Tuning a minibinder against a sporulation protein

The target, a sporulation protein from Paenibacillus psychroresistens: MNVQQTVVPTLLPSISPSPTLTPSPAPDTSKVVMENEAFRIFEPAPNAEVGTTFTVKGQARVFEAAFSYSFEDGHKVLSEGNVKAAAGAPEWADFEYTVTYEKPSNPVGALIIFEKSAKDGASTNQLMIPLKFNPDIIEPLQ

The starting binder, 64 residues long: QNFYFSKGASVEDYLYFRDLIQELKKQGLSEEKVRDLEFALDIYRMLGDKEGFIEYFKSVIKQQ

Co-folded model of the target and the binder:
């Protein structure tokens, strides 16, 4: 009469360890001291006193993982260079590098972090971190 | 709010010192000292450290 029976009970419990549904890399932003659309800075913090060598740590989301910095005291560029993060945009990727400088002429300075446009070299996404120098290293020169 | 950007010196204080620096320039303060004070004004404003700027300003002026 009624052939209502159609299905083999399946059994596949979805016991798949649904672990694959949880691989989300959560960026730790609890230590971010400055940020914009391209950079998250972990150190140095604004107003930090920096010695003649200091570490810059953070995350970047920049084209080809490449960005630049300039460290200035208002008279001159004390240090500048190009940096590679661990990966390029659209991912946020870690970077860490060292700035070494000498003979600042002012008690305060600025660390400027930016991208260069591939088209014309113009600076974009600029982030400026105000910093202090150790008074003992300031050179009162002309 | 981003504390690092919103904690600067008041706009009134910034304009007062900017105008004072220009007046000192008219009175003969060297271009080098003018650049130093203008840079420091911007940086100390970002830091929200009016007293630090005032101390620096006094030291520059007293160097004669």

The binder lays its second helix across a patch of target strands and loops, running from His75 past Val108 to Met128 and Pro130, while its third helix reaches target Asn106 and Pro107. All structures and outcomes here are computed predictions, not measurements. Each mutant is built on and compared with the reference, the best design so far.

1. Problem: Binder Glu32 rests on target His75, Leu47 on target Asn47 and Pro130, and Lys33 has no lasting partner. What happens to binding with E32D, K33H and L47I? Solution: Predicted binding improves, and this mutant becomes the reference. Ile47 keeps the same partners, while Asp32 adds target Leu141. The shorter acid may fit better, but the three substitutions share the credit.

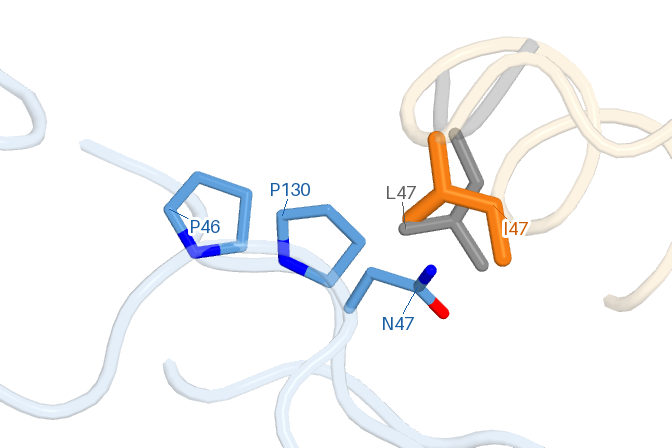
L47I near target Pro46, Asn47 and Pro130, with the old side chain gray, the new one orange and the target blue. The close-ups each come from a single predicted structure, whose polar contacts are dashed; a bond that most other predictions lack is treated as absent in the text.

2. Problem: Binder Phe39 covers target Asp73, Gly74 and Val108 to Ala110; Ile43 touches target Val108 and Pro130, and Ile47 target Asn47 and Pro130. Do F39M, I43T and I47R improve predicted binding? Solution: No, predicted binding declines sharply, and no reliable pose emerges. Losing a ring and making two greasy positions polar probably spoils the hydrophobic face.

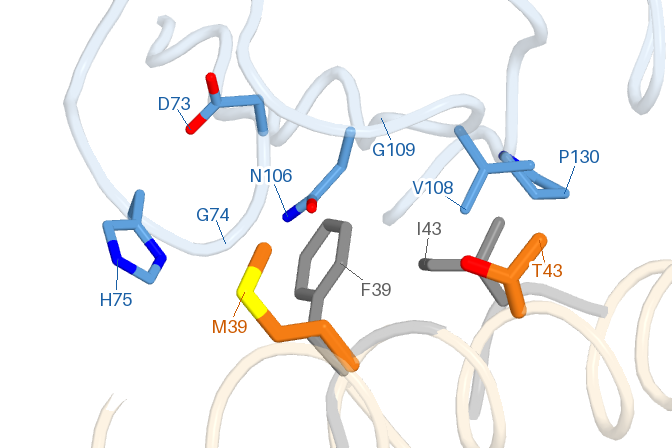
F39M and I43T on the reference pose, near target Gly74, Val108 and Pro130.

3. Problem: Binder Phe3 has no regular partner, and Asp32 touches target His75 and Leu141. Is the F3L, D32A mutant expected to bind less well? Solution: Yes, far less well in the prediction, which cannot place it with confidence. Alanine may be too small to support His75, though Phe3 could matter to the fold.

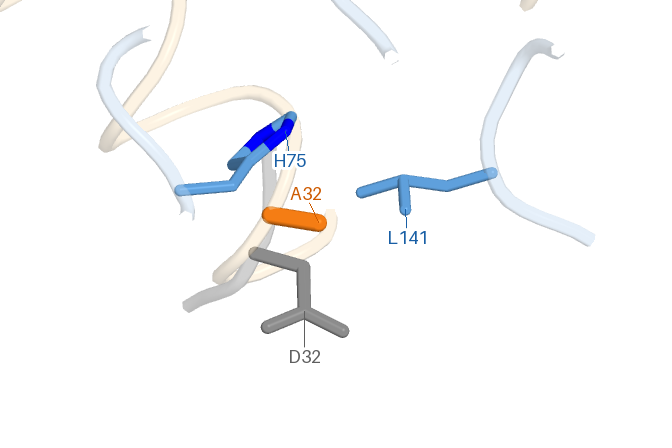
D32A beside target His75 and Leu141.

4. Problem: Binder Glu38 and Glu55 make no steady contact with the target. Do E38Q and E55N weaken modelled binding? Solution: No, they are predicted to strengthen it, and both enter the reference. Neither amide gains a partner, so direct contacts offer no explanation. Shedding two negative charges might ease repulsion from this acidic target.

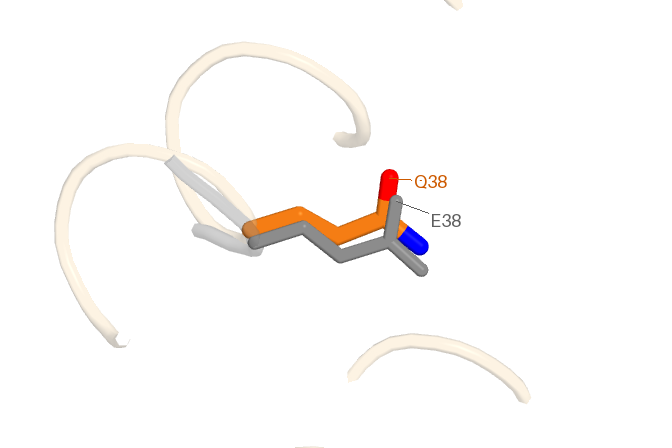
E38Q, with no target residue close enough to draw.

5. Problem: In the reference, binder Asp32 touches target His75 and Leu141, and His33 now also meets Leu141. Is weaker binding expected with D32E and H33K? Solution: Yes, weaker binding is predicted. Glu32 hydrogen-bonds to His75, but both positions lose Leu141, and binder Arg35 loses its bond to His75. This reversal suggests that the Asp32–His33 pair contributes to the first mutant's gain.

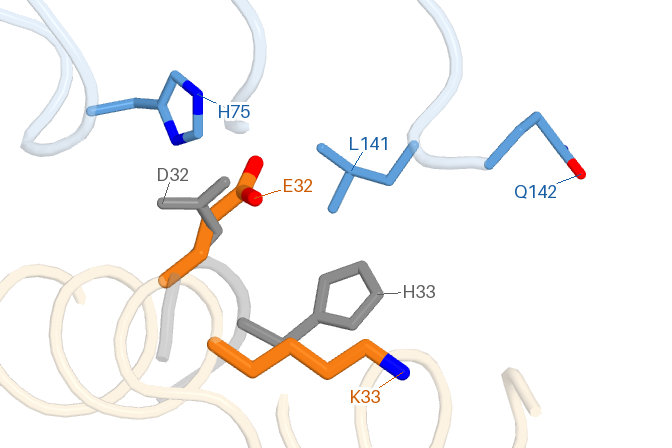
D32E and H33K near target His75, Leu141 and Gln142.

6. Problem: Binder Asp32 leans on target His75 and Leu141, and Ile43 on target Val108 and Pro130. What happens with D32P and I43V? Solution: Predicted binding deteriorates greatly, with no dependable pose. Proline may disturb the helix, and valine offers one carbon fewer for packing.

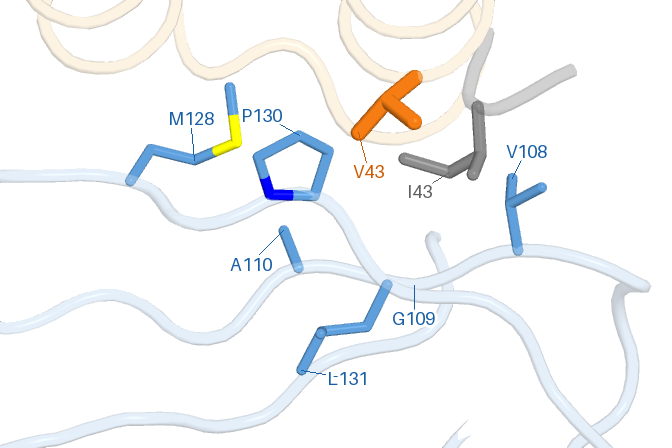
I43V near target Val108, Met128 and Pro130.

7. Problem: Binder Tyr56 lies against target Pro107, while Gln63 only grazes target Pro140 and Leu141. Is computed binding improved by Y56L and Q63N? Solution: No, predicted binding falls steeply and the placement becomes uncertain. Aromatic rings stack well on proline, making Y56L the likelier cause, though it is not tested alone.

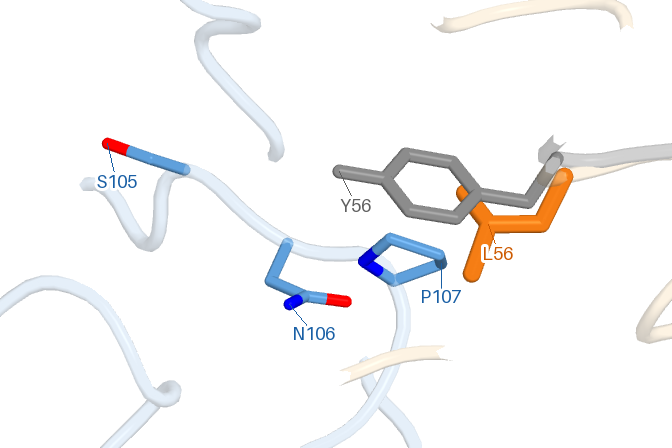
Y56L on the reference pose, near target Ser105, Asn106 and Pro107.

8. Problem: Binder Arg35 hydrogen-bonds to target His75 and the Gly74 backbone, Phe39 covers target Gly74 and Gly109 and their neighbours, and Ile47 touches target Asn47 and Pro130. Is the R35E, F39M, I47S mutant expected to bind less well? Solution: Yes, much less well by prediction, without a convincing pose. Glutamate cannot donate arginine's hydrogen bonds, and the other substitutions probably sacrifice packing.

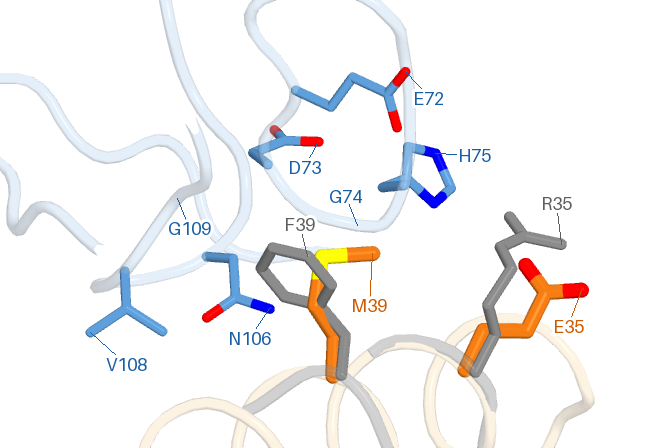
R35E and F39M on the reference pose, near target Glu72, Asp73, Gly74 and His75.

9. Problem: Binder Arg35 and Phe39 both meet the target's Asp73–His75 loop. Do R35E and F39M weaken modelled binding when Ile47 stays? Solution: Yes, the predicted loss is again large and the pose unresolved. This pair suffices without I47S, perhaps because it removes the ring and puts an acid near target Glu72 and Asp73.

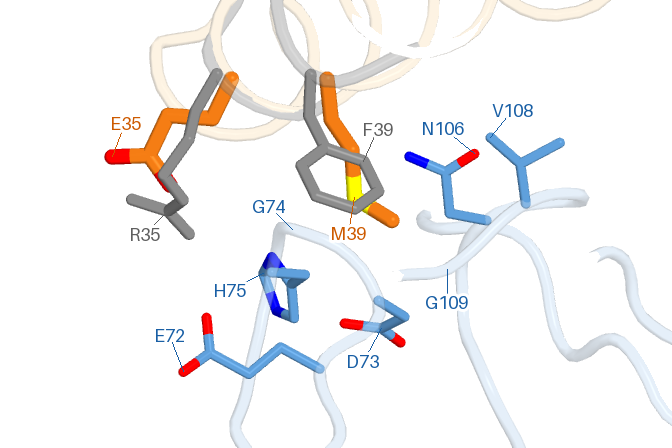
R35E and F39M on the reference pose, near target Asp73, Gly74 and Gly109.

10. Problem: Binder Asp32 and Asp36 both touch target His75, and Asp32 also reaches Leu141. Is weaker binding expected with D32S and D36E? Solution: Yes, far weaker binding is predicted, with no trustworthy pose. Shrinking one side chain and lengthening the other may upset the fit around His75.

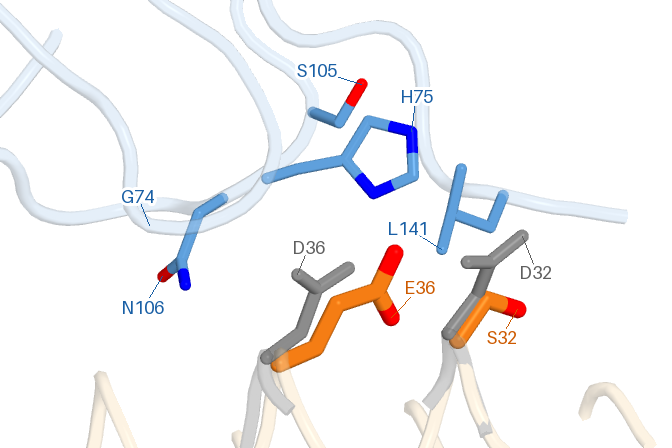
D32S and D36E on the reference pose, near target His75, Asn106 and Leu141.

11. Problem: Binder Leu24, in the first helix, has no steady target partner. What happens with L24A? Solution: Computed binding improves, and the reference takes on Ala24. The alanine makes no contact itself, but binder Asp36 gains a hydrogen bond to target Ser105 and shifts its packing from His75 to Leu141, while binder Phe39 loses target Val108. The smaller side chain may let the helices settle differently.

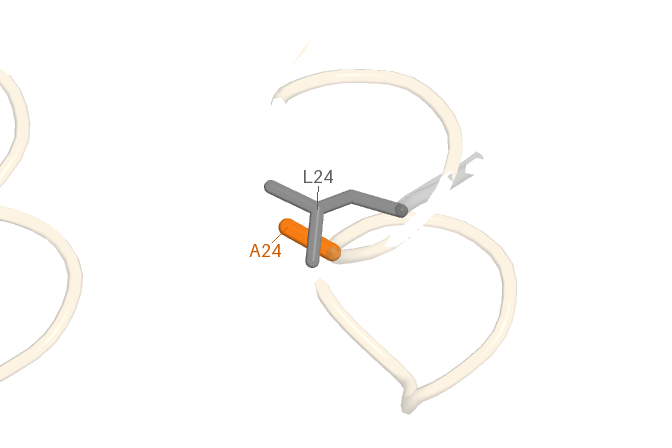
L24A, with no target residue within drawing range.

12. Problem: Binder Tyr56 now hydrogen-bonds to target Asn106 and rests on it and Pro107; Gln63 brushes target Pro140 and Leu141. Do Y56H and Q63T improve predicted binding? Solution: No, predicted binding is on a par, and the reference stands. His56 keeps the hydrogen bond and the Pro107 contact, while Thr63 has no lasting partner. A smaller polar ring apparently serves here.

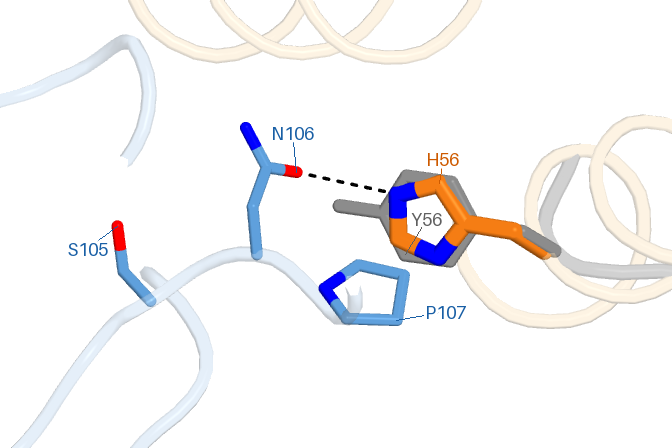
Y56H near target Ser105, Asn106 and Pro107.

13. Problem: Binder Asp32 touches target His75. Binder Asp36 hydrogen-bonds to target His75, Ser105 and, through backbone, Asn106, and packs against Asn106 and Leu141. Is the D32Q, D36E mutant expected to bind less well? Solution: Yes, it is predicted to bind less well. Both new residues bond to His75, but position 36 gives up its other partners and binder His33 loses Leu141. Longer side chains seem to fit this crowded spot poorly.

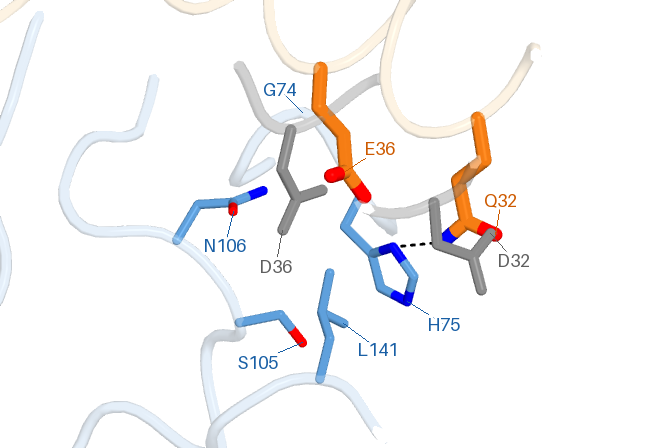
D32Q and D36E near target His75, Ser105, Asn106 and Leu141.

14. Problem: Binder His33 touches target Leu141, Phe39 covers target Asp73, Gly74, Gly109 and Ala110, and Tyr56 holds target Asn106 and Pro107. Do H33L, F39T and Y56M weaken modelled binding? Solution: Yes, severely in the prediction, which finds no secure pose. Three rings vanish together, so the blame cannot be divided.

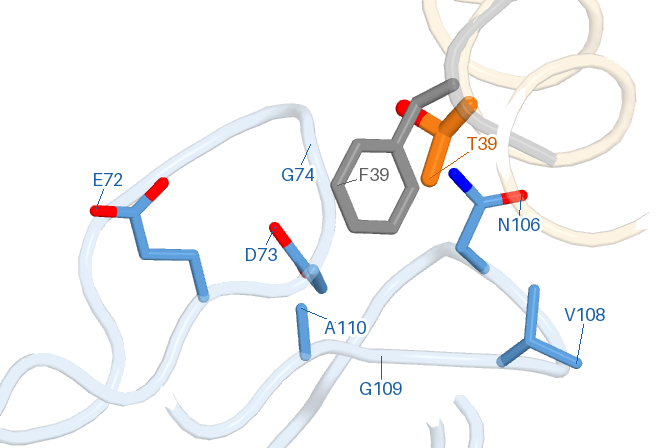
F39T on the reference pose, near target Asp73, Gly74, Gly109 and Ala110.

15. Problem: Binder Asp32 meets target His75, and Met46 lies on target Met128 and Pro130. Is weaker binding expected with D32S and M46Y? Solution: Yes, much weaker binding is predicted, and the pose is unreliable. Tyrosine may crowd a space that flexible methionine fits, but D32S also appears in an earlier steep loss and could be responsible.

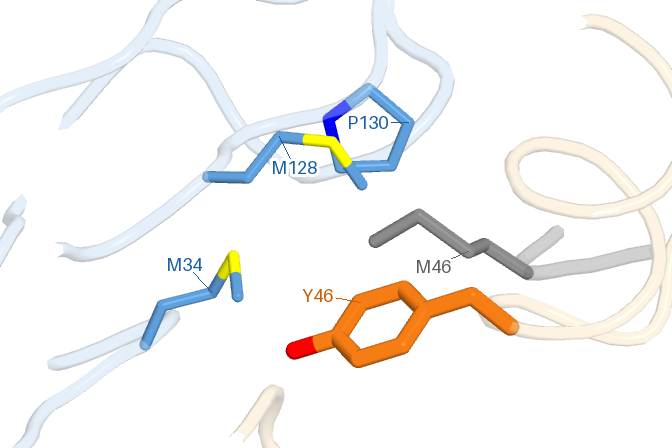
M46Y near target Met34, Met128 and Pro130.

16. Problem: Binder Phe39 lies over target Asp73, Gly74, Gly109 and Ala110. What happens with F39N alone? Solution: Modelled binding deteriorates greatly. The binder adopts another pose, in which Asn39 has no steady partner. Glycines leave backbone exposed, and a broad ring likely covers it as a small amide cannot.

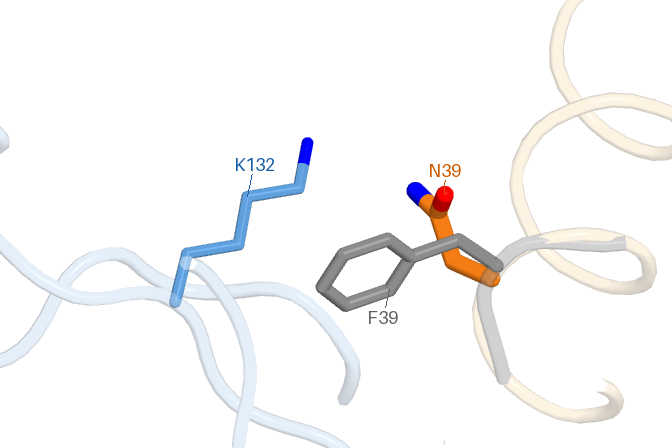
F39N near target Lys132, with the reference binder laid onto the mutant's pose.

17. Problem: Binder Asp36 hydrogen-bonds to target His75, Ser105 and Asn106 and touches Leu141. Does D36T improve computed binding? Solution: No, predicted binding is about level, and the reference stays. Thr36 keeps the backbone bond to Asn106 and the packing, but loses the other two bonds. Binder His33 gains a bond to Leu141's backbone, while binder Asp32 loses His75 and Tyr56 its bond to Asn106. Compact size may matter more here than charge.

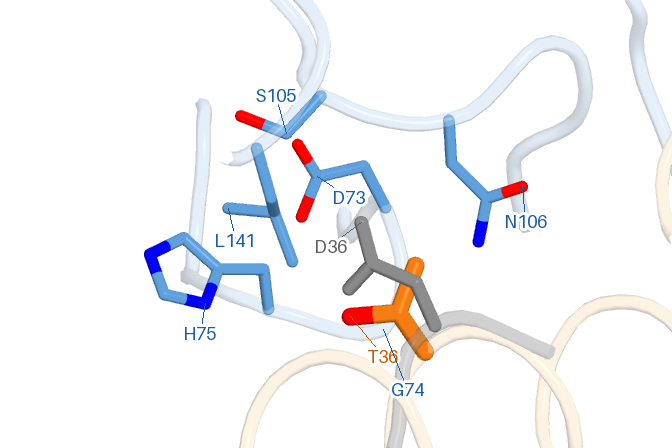
D36T near target His75, Ser105, Asn106 and Leu141.

The best design is mutant 11, carrying L24A, E32D, K33H, E38Q, L47I and E55N. It has a confidently modelled interface and is predicted to bind far better than the start.

Its sequence: QNFYFSKGASVEDYLYFRDLIQEAKKQGLSEDHVRDLQFALDIYRMIGDKEGFINYFKSVIKQQ

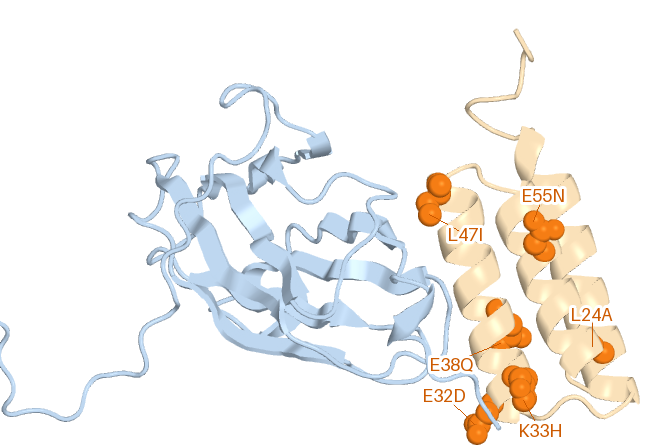
The final complex, with the target pale blue, the binder pale orange and side chains that differ from the start as orange spheres.

For this target, the predictions favor a binder with an aromatic ring at 39 over target Gly74 and Gly109, backed by hydrophobic Ile43, Tyr44, Met46 and Ile47 along target Val108, Met128 and Pro130. Around target His75 and Leu141 they favor Asp32, His33, a hydrogen-bond donor such as Arg35, and a compact Asp or Thr at 36. Position 56 suits a polar ring, Tyr or His, against target Asn106 and Pro107. Away from the interface, Ala24 and the Gln38–Asn55 pair help.

The predictions argue against a small polar residue at 39. On the evidence of combined substitutions only, they also disfavor lengthening 32 and 36, putting Ala, Ser or Pro at 32, making 35 acidic, thinning the hydrophobic face and removing the ring at 56.